# A nanobody on the helical surface of citrate lyase holo-[acyl-carrier protein] synthase

The surface covered by this nanobody was a mostly helical patch on citrate lyase holo-[acyl-carrier protein] synthase from Desulfosporosinus. It presented aliphatic and aromatic side chains among charged and polar ones, with a few contributed by loops.

Target sequence: MMKECTADELLAAREQRAVLIEQLLKRYNTPLLGMRVNYPGLKKTNTITVAMINEMSPVICTILSDKVRETLFTQGADGPAFYVAVDEGVWALKTLAIKIEEGHSLGRCLDLDVYNRSGSSISRQELGFSKRKCYLCEDYAHHCVRARRHSESEVIEYIEERFRKYR

Starting nanobody (VHH) sequence: QVQLQESGGGLVQPGGSLRLSCAASGFTINDYVMYWVRQAPEKGLEWVSTIVIFIDYIYYKDSVKGRFTVSRDNAKNTLYLQMNSLKPEDAAQYYCAAKRYRGGKLSHYRGQGTQVTVSS

Modelled complex:
């Protein structure tokens, strides 16, 4: 049984992630693609999020093919994650990440971040894409989160049902 | 029974055009990463382009970018490669291939190929 992490443990895990990203960027001189499950609440590591990362990591590698330089799986209080050093331009890689998030049947449940060689993440808006849409309605995700329109359990149920149907 | 069948190869002069087809049976192309590779005599397989059907994302080897265009017809379950401004170095056997990872299984198929010859 996986333990629910505290808010302090979550913050510490995010800080450790930032250090790891910096080290990988120095090592490979490429942009990075990072994949995590966009799962609500403090219990980020669970059977669903682990299974989704394991399912989607070979999918990402299949899509990227010979552009993959190195891969790394991580676990921690901030949940499972998959990182790929990719022999591609940072803007092309971010475009691909957005297309996967929007087009793959599990993509709505994923957070595909792209980091340039200096360690800064690339936003959708920098490429002219709209902000991310809500799982459950037609509004933007940050509007739904800010307004608390959907309960944590509703979001979890959506993620679990979508993964069950996919498998 | 899974099959990929390429067609549309032939002889063309430098600067000419050809359109290759890849008809798929036994699976739907929409669920797959589809790609074109080519092999010139005494050379290894060379990647040409990829189309990730389910996100409608296409990318190309730099040397063919702007000259080759990948497209599809989902109703015919067919992938196309439009090759324009052909050069002698484009002459090769062209293969269509499909990959999908799902549920712990990697599916990978490749056709028999179609020959493209470029000469004056």
């Amino acid at each position: 049984m996986m333990k629910e992490c505290t808010a302090d443990e979550l913050l510490a895990a995010r800080e450790q992630r930032a250090v790891l990203i910096e080290q990988l960027l120095k090592r490979y001189n490429t942009p990075l693609l990072g994949m995590r499950v966009n799962y609500p609440g403090l219990k980020k590591t669970n059977t669903i999020t682990v299974a989704m990362i394991n399912e989607m990591s070979p999918v990402i590698c299949t899509i990227l093919s010979d552009k993959v330089r190195e891969t790394l799986f991580t676990q921690g209080a901030d949940g499972p994650a998959f990182y790929v050093a990719v022999d591609e331009g940072v803007w092309a890689l971010k475009t691909l990440a957005i297309k996967i998030e929007e087009g793959h049947s599990l993509g709505r449940c994923l957070d595909l971040d792209v980091y340039n060689r200096s360690g800064s993440s690339i936003s959708r808006q920098e490429l002219g894409f709209s902000k991310r849409k809500c799982y459950l309605c037609e509004d933007y995700a940050h509007h739904c989160v800010r307004a608390r329109r959907h309960s944590e359990s509703e979001v979890i149920e959506y993620i679990e049902e979508r993964f069950r149907k996919y498998r | 029974q899974v099959q990929l069948q390429e067609s549309g190869g032939g002889l063309v002069q430098p600067g000419g055009s050809l359109r290759l087809s890849c008809a798929a049976s036994g699976f739907t192309i929409n669920d797959y990463v589809m790609y074109w590779v080519r092999q010139a005599p005494e050379k290894g397989l060379e990647w040409v382009s990829t189309i990730v059907i389910f996100i409608d994302y296409i990318y190309y080897k730099d040397s063919v970018k702007g000259r080759f265009t990948v497209s599809r017809d989902n109703a015919k379950n067919t992938l196309y490669l439009q090759m324009n401004s052909l050069k002698p170095e484009d002459a090769a056997q062209y293969y269509c291939a499909a990959k999908r990872y799902r549920g712990g299984k990697l599916s990978h198929y490749r056709g028999q190929g179609t020959q493209v010859t470029v000469s004056s």

Residues were numbered sequentially along each chain, without an antibody numbering scheme. Each trial made a substitution in the template, meaning the best design up to that point, and was judged against it. However plausible, the structures and binding effects described here were computed predictions, never measurements.

## The binder's loops around target Thr62 and Ile63

Trial 1, Lys99Tyr in CDR3, made the nanobody less likely to bind, by the model. The binder's lysine had rested against target Thr62, whereas the tyrosine only grazed it. A flexible chain may have settled against the threonine more easily than a rigid ring could. The starting design remained the template.

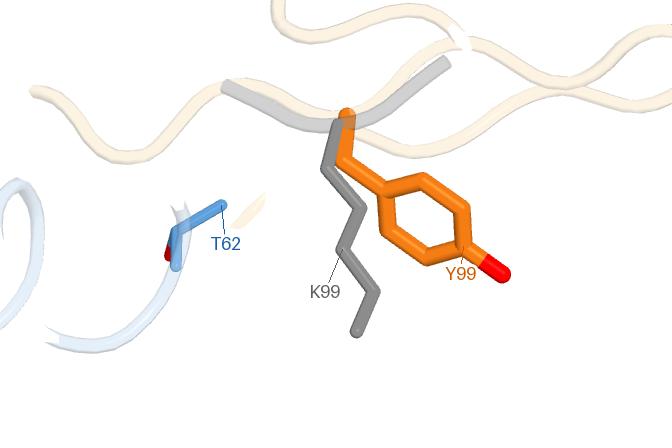
Binder Lys99Tyr beside target Thr62, with the old side chain in gray, the new one in orange and the target in blue. Here and below, any dashes link polar atoms that lie close in one sampled model; the text follows the consensus of the predictions, so the two can differ.

In trial 2, Val52Glu in CDR2 lowered the modelled likelihood of binding and was dropped. The valine had made a nonpolar contact with target Ile63, and the glutamate variant could not be placed reliably. Its contacts were therefore unknown, though burying a charge against an isoleucine would probably have been costly.

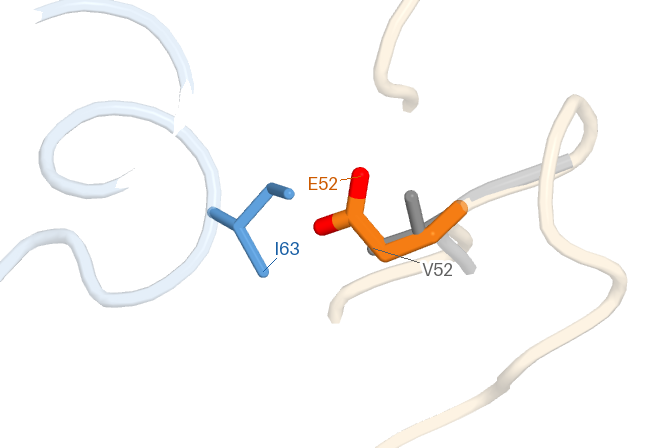
Binder Val52Glu beside target Ile63.

## CDR3 and the patch around target Glu55 and Tyr166

With Arg102His, trial 3 gave a design that the model judged more likely to bind, and it became the template. Both arginine and histidine lay against target Tyr166 and hydrogen-bonded to its backbone, so the contacts did not explain the difference. Possibly the compact ring did the same job with less flexibility to lose.

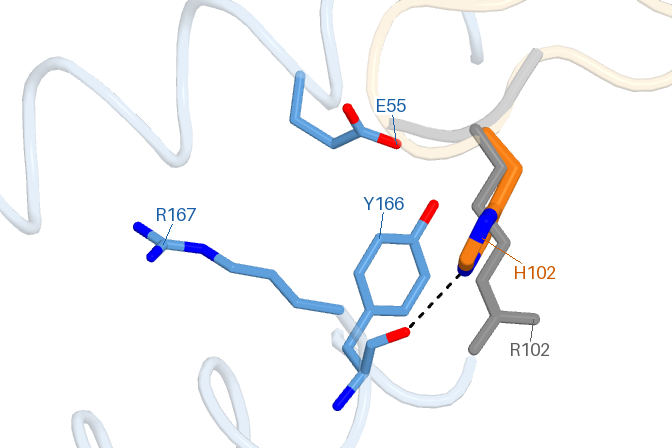
Binder Arg102His among target Glu55, Tyr166 and Arg167.

Trial 4, His102Ser, left the nanobody far less likely to bind, by the model. Serine gave up the contacts with target Tyr166 and only brushed target Glu55, and the whole binder shifted. Binder Asn30 and Asp31 gained hydrogen bonds to the backbone of target Gly103 and Ser105, respectively, and Asp31 also met target His104. Meanwhile binder Val33 left target Ile63, binder Ile55 left target Gly103, and the backbone of binder Asp56 lost its hydrogen bond to target Lys99. Serine was probably too small to hold CDR3 in place, and histidine stayed.

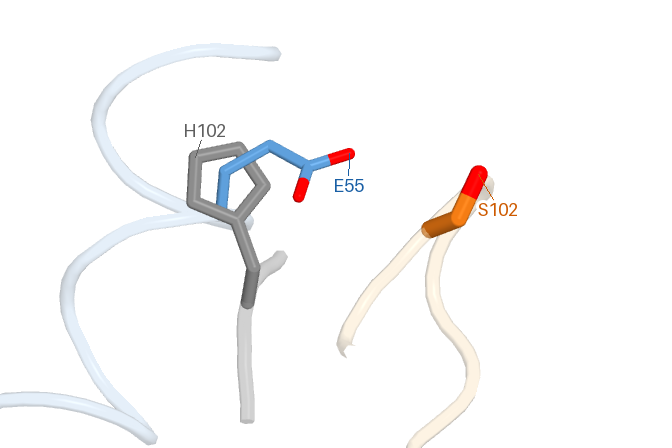
Binder His102Ser near target Glu55, with the old binder laid onto the new pose.

Gly103Phe followed in trial 5 and raised the predicted likelihood of binding. The binder's glycine had offered just a backbone hydrogen bond to target Glu55. Phenylalanine kept that bond and set its ring against target Glu55, Phe163, Tyr166 and Arg167. The newly covered surface apparently outweighed the loss of the backbone hydrogen bond from binder Asp56 to target Lys99. The template now carried Arg102His+Gly103Phe.

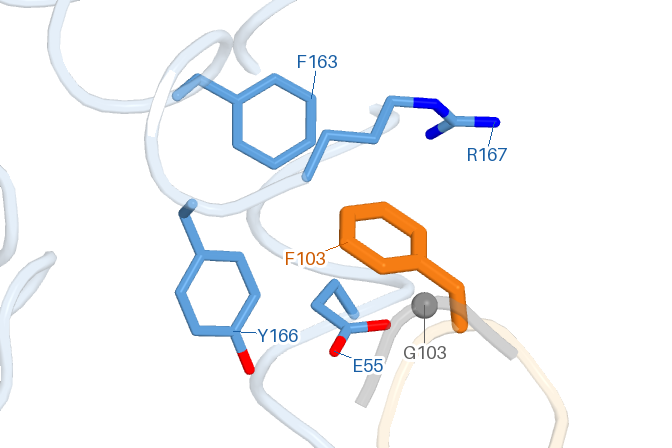
Binder Gly103Phe among target Glu55, Phe163, Tyr166 and Arg167.

Trial 6 brought arginine back with His102Arg, and the model rated binding less likely. In this template the histidine leaned on target Tyr166 without a steady hydrogen bond, while arginine both leaned on it and bonded to its backbone. Histidine was thus preferred beside either glycine or phenylalanine, and it was retained. An extra hydrogen bond did not guarantee a better design.

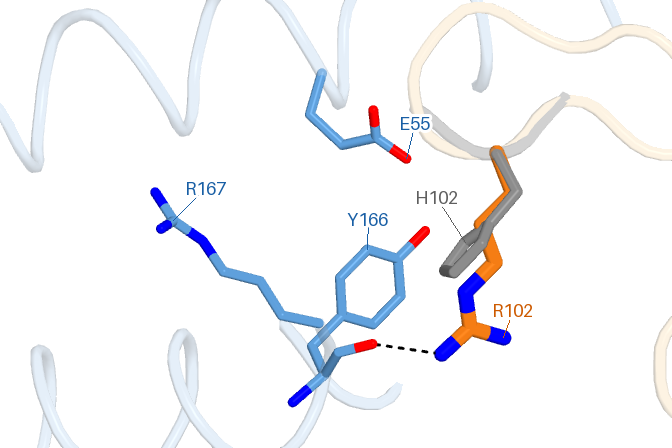
Binder His102Arg among target Glu55, Tyr166 and Arg167.

After Tyr101Ile in trial 7, the design was far less likely to bind, according to the model. The tyrosine had spanned target Glu55, Pro58 and Val59, but isoleucine reached only Pro58. Binder Val33 also lost target Ile63, and binder Lys99 lost a hydrogen bond to target Ser65. Hydrophobicity alone seemed unable to replace the reach of a broad ring along the helix, and the tyrosine was kept.

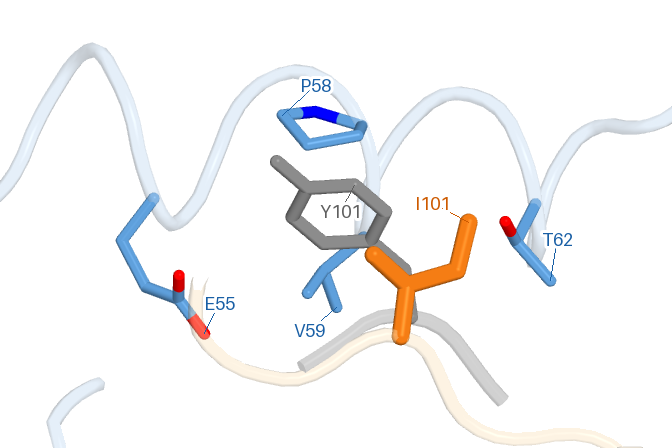
Binder Tyr101Ile beside target Glu55, Pro58, Val59 and Thr62.

Trial 8, Phe103Arg, reduced the modelled chance of binding and was set aside. Arginine preserved the backbone hydrogen bond to target Glu55, but its packing was confined to target Arg167, a residue of like charge. New hydrogen bonds from binder Asp56, Tyr57 and His102 to target Lys99, Glu88 and Tyr166, respectively, did not compensate, and Tyr57 no longer rested on target Lys99. Lost packing and charge repulsion were both plausible causes.

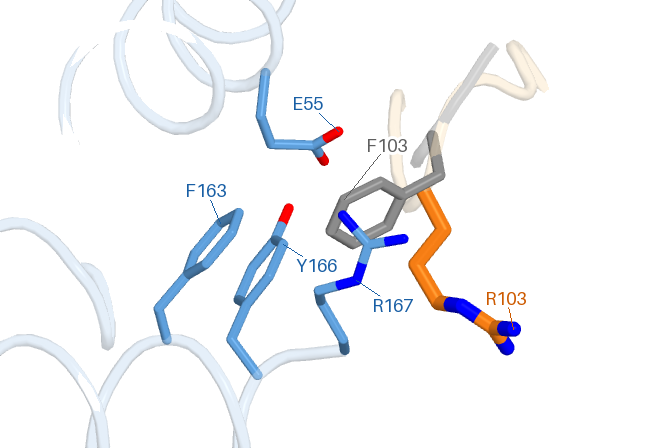
Binder Phe103Arg among target Glu55, Phe163, Tyr166 and Arg167.

## CDR1 and CDR2 against the target helices

In trial 9, Tyr57His in CDR2 left the nanobody about as likely to bind, by the model. Histidine kept the tyrosine's contacts with target Leu96 and Lys99 and added a hydrogen bond to that lysine. Binder Tyr59, however, lost its bond to the backbone of target Ile63. The gain and loss may have cancelled, and the template did not change.

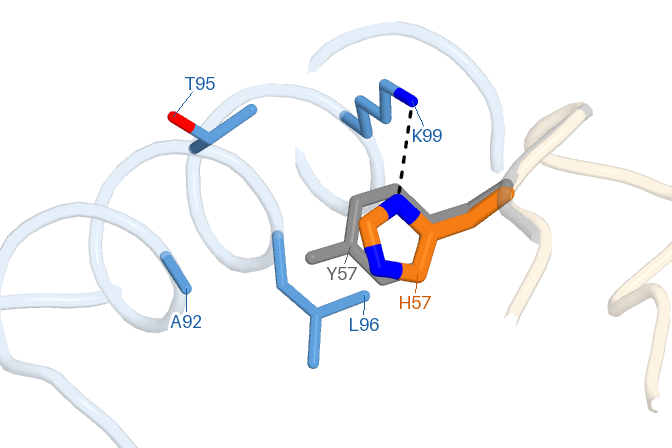
Binder Tyr57His beside target Ala92, Thr95, Leu96 and Lys99.

Val33Asn in CDR1, the substitution of trial 10, made predicted binding far less likely. Valine had sat against target Ile63, whereas asparagine only skimmed target Thr62 and Ile63. The hydrogen bond from binder Lys99 to target Ser65 also disappeared. A polar amide probably made a poor partner for this nonpolar spot, since it would shed water with little in return. Valine remained.

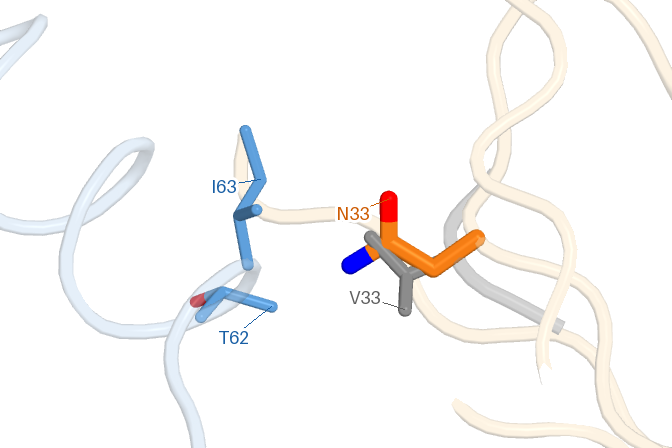
Binder Val33Asn beside target Thr62 and Ile63.

Trial 11 placed Ile55Asp in CDR2, and the model found the variant far less likely to bind. The isoleucine had nestled against target Lys99, Ile100 and Gly103, where the lack of a glycine side chain allows a close approach to the helix. No dependable arrangement emerged for the aspartate variant. A short, charged group presumably suited this largely nonpolar surface poorly.

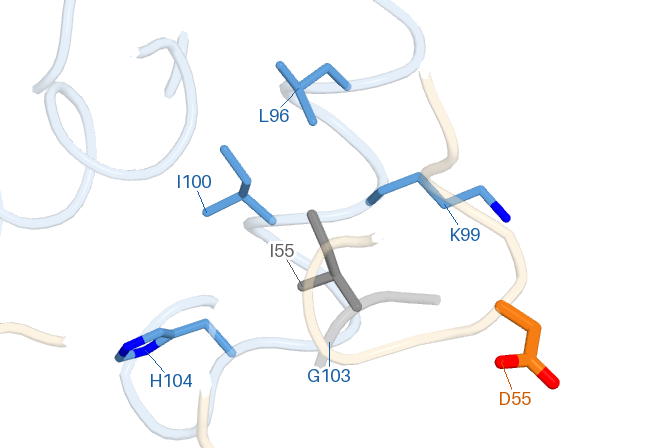
Binder Ile55Asp laid onto the earlier design's pose, near target Leu96, Lys99, Ile100, Gly103 and His104.

With Ile55Glu in trial 12, binding was again far less likely, by the model. The longer acid also yielded no trustworthy placement to compare with the isoleucine's fit against the helix. Together, the two acids suggested that this position needed nonpolar bulk, and that nearby target Lys99 was not enough to make a negative charge welcome. The template kept its isoleucine.

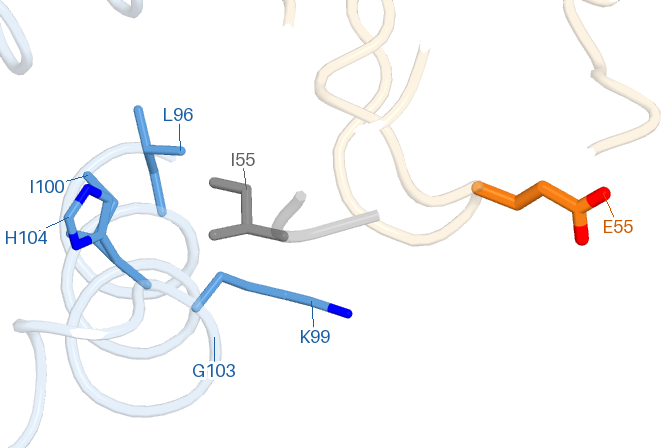
Binder Ile55Glu laid onto the earlier design's pose, near target Leu96, Lys99, Ile100, Gly103 and His104.

## CDR3 at target Tyr166 and Arg167

Trial 13, His102Ile, sharply lowered the computed likelihood of binding and was not carried forward. Isoleucine touched target Tyr166 as histidine had, so the contacts offered no explanation. Across this position, histidine did best, arginine trailed, and serine and isoleucine fell far behind. That pattern suggested a preference for a flat, polar group beside the target's aromatic ring.

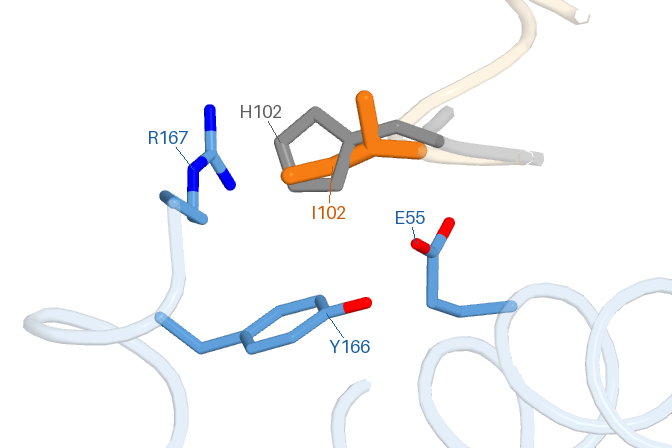
Binder His102Ile among target Glu55, Tyr166 and Arg167.

Phe103Leu, in trial 14, made no clear difference to the predicted chance of binding. Leucine held the backbone hydrogen bond to target Glu55 and still pressed on target Tyr166 and Arg167, though no longer on Glu55 or Phe163. Binder His102 gained a hydrogen bond to target Tyr166. Since glycine and arginine had both fared worse than phenylalanine, hydrophobic bulk seemed to matter more here than aromaticity. Phenylalanine stayed in the template.

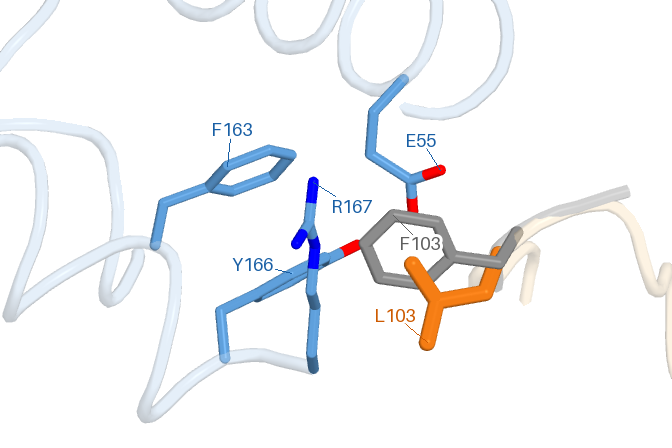
Binder Phe103Leu among target Glu55, Phe163, Tyr166 and Arg167.

## CDR2 and its surroundings

Trial 15 introduced Ile53Ser, which the model rated about as likely to bind as the template. Neither residue made lasting contact with the target, which probably explained why so different a side chain was tolerated. Belonging to a CDR did not by itself put a residue in the interface. The isoleucine was left in place.

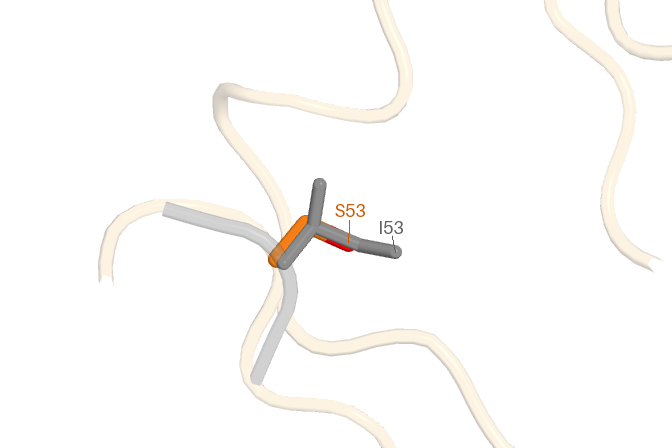
Binder Ile53Ser, with no target residue close enough to be drawn.

In trial 16, Tyr57Ala left the modelled likelihood of binding essentially level. Alanine scarcely reached target Leu96 and Lys99, on which the ring had lain. Binder Tyr59 lost both its hydrogen bond to the backbone of target Ile63 and its contact with target Lys67, while the backbone of binder Asp56 regained its bond to target Lys99. With histidine and alanine both tolerated, Tyr57 appeared to contribute little on balance, although the template retained it.

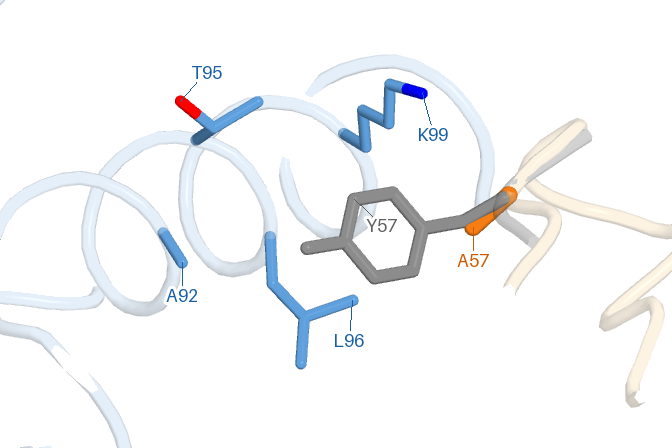
Binder Tyr57Ala beside target Ala92, Thr95, Leu96 and Lys99.

Asp56Leu came in trial 17, and the design was neither more nor less likely to bind, by the model. Both side chains made only glancing contact with target Lys99, although neighboring binder Ile55 now reached target His104. The aspartate's charge apparently did little for this interface. The substitution was not adopted.

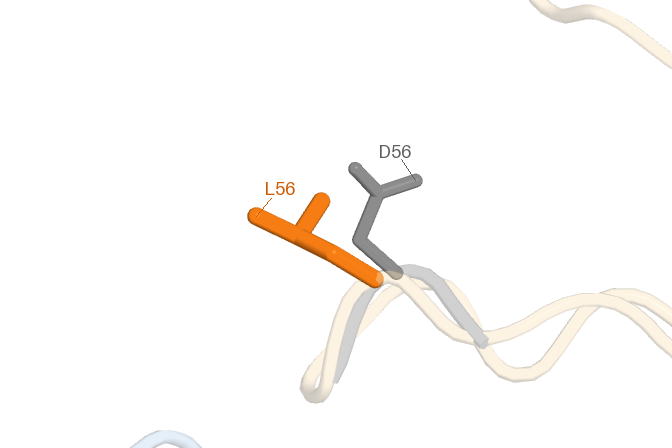
Binder Asp56Leu, with no target residue near enough to be drawn.

## CDR3 near target Pro58 and Thr62

Trial 18, Leu106Tyr, made the nanobody more likely to bind, by the model, and was kept. Leucine had lightly touched target Thr62, and tyrosine lightly touched both Pro58 and Thr62. Elsewhere, binder Ile55 gained contact with target His104, and binder Tyr101 lost contact with target Val59. These small changes did not clearly explain the outcome, though the larger ring may have adjusted how the loops sat.

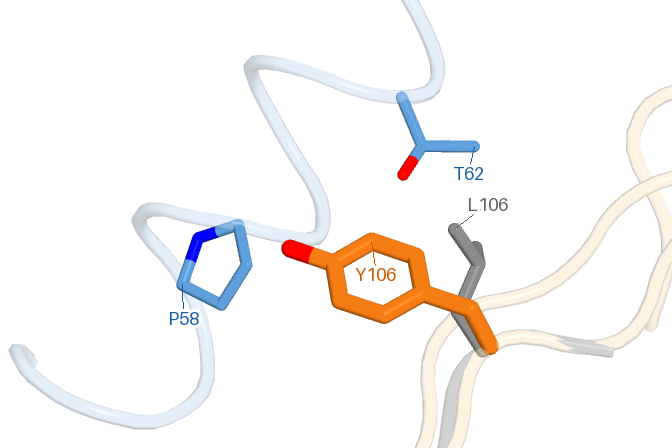
Binder Leu106Tyr near target Pro58 and Thr62.

## The whole interface

The best design of the series carried Arg102His+Gly103Phe+Leu106Tyr, all in CDR3. By the model, it was far more likely to bind than the starting nanobody, and its interface was predicted with confidence.

Final nanobody sequence: QVQLQESGGGLVQPGGSLRLSCAASGFTINDYVMYWVRQAPEKGLEWVSTIVIFIDYIYYKDSVKGRFTVSRDNAKNTLYLQMNSLKPEDAAQYYCAAKRYHFGKYSHYRGQGTQVTVSS

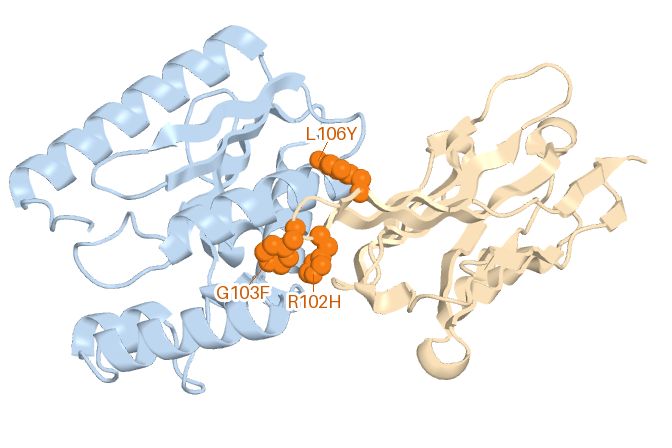
The whole final complex, with the target in pale blue, the binder in pale orange and the side chains that differ from the start as orange spheres.

In CDR3, the predictions favored a broad ring at binder position 101, where tyrosine covered target Glu55 and Pro58, and histidine at 102 against target Tyr166. Binder position 103 did best with a bulky hydrophobic residue, phenylalanine or leucine, lying on target Tyr166 and Arg167 while its backbone bonded to target Glu55. Lysine was preferred to tyrosine at binder position 99, and tyrosine to leucine at 106.

In CDR1 and CDR2, they favored aliphatic side chains: binder Val33 and Val52 against target Ile63, and binder Ile55 against target Lys99, Ile100 and Gly103. Binder positions 53, 56 and 57 tolerated the substitutions tried.

The binder residues to avoid, by these predictions, were acids at 52 or 55, a polar amide at 33, isoleucine at 101 or 102, serine at 102, and glycine or arginine at 103. Overall, the model favored well-fitted nonpolar and ring contacts on this target more consistently than added hydrogen bonds.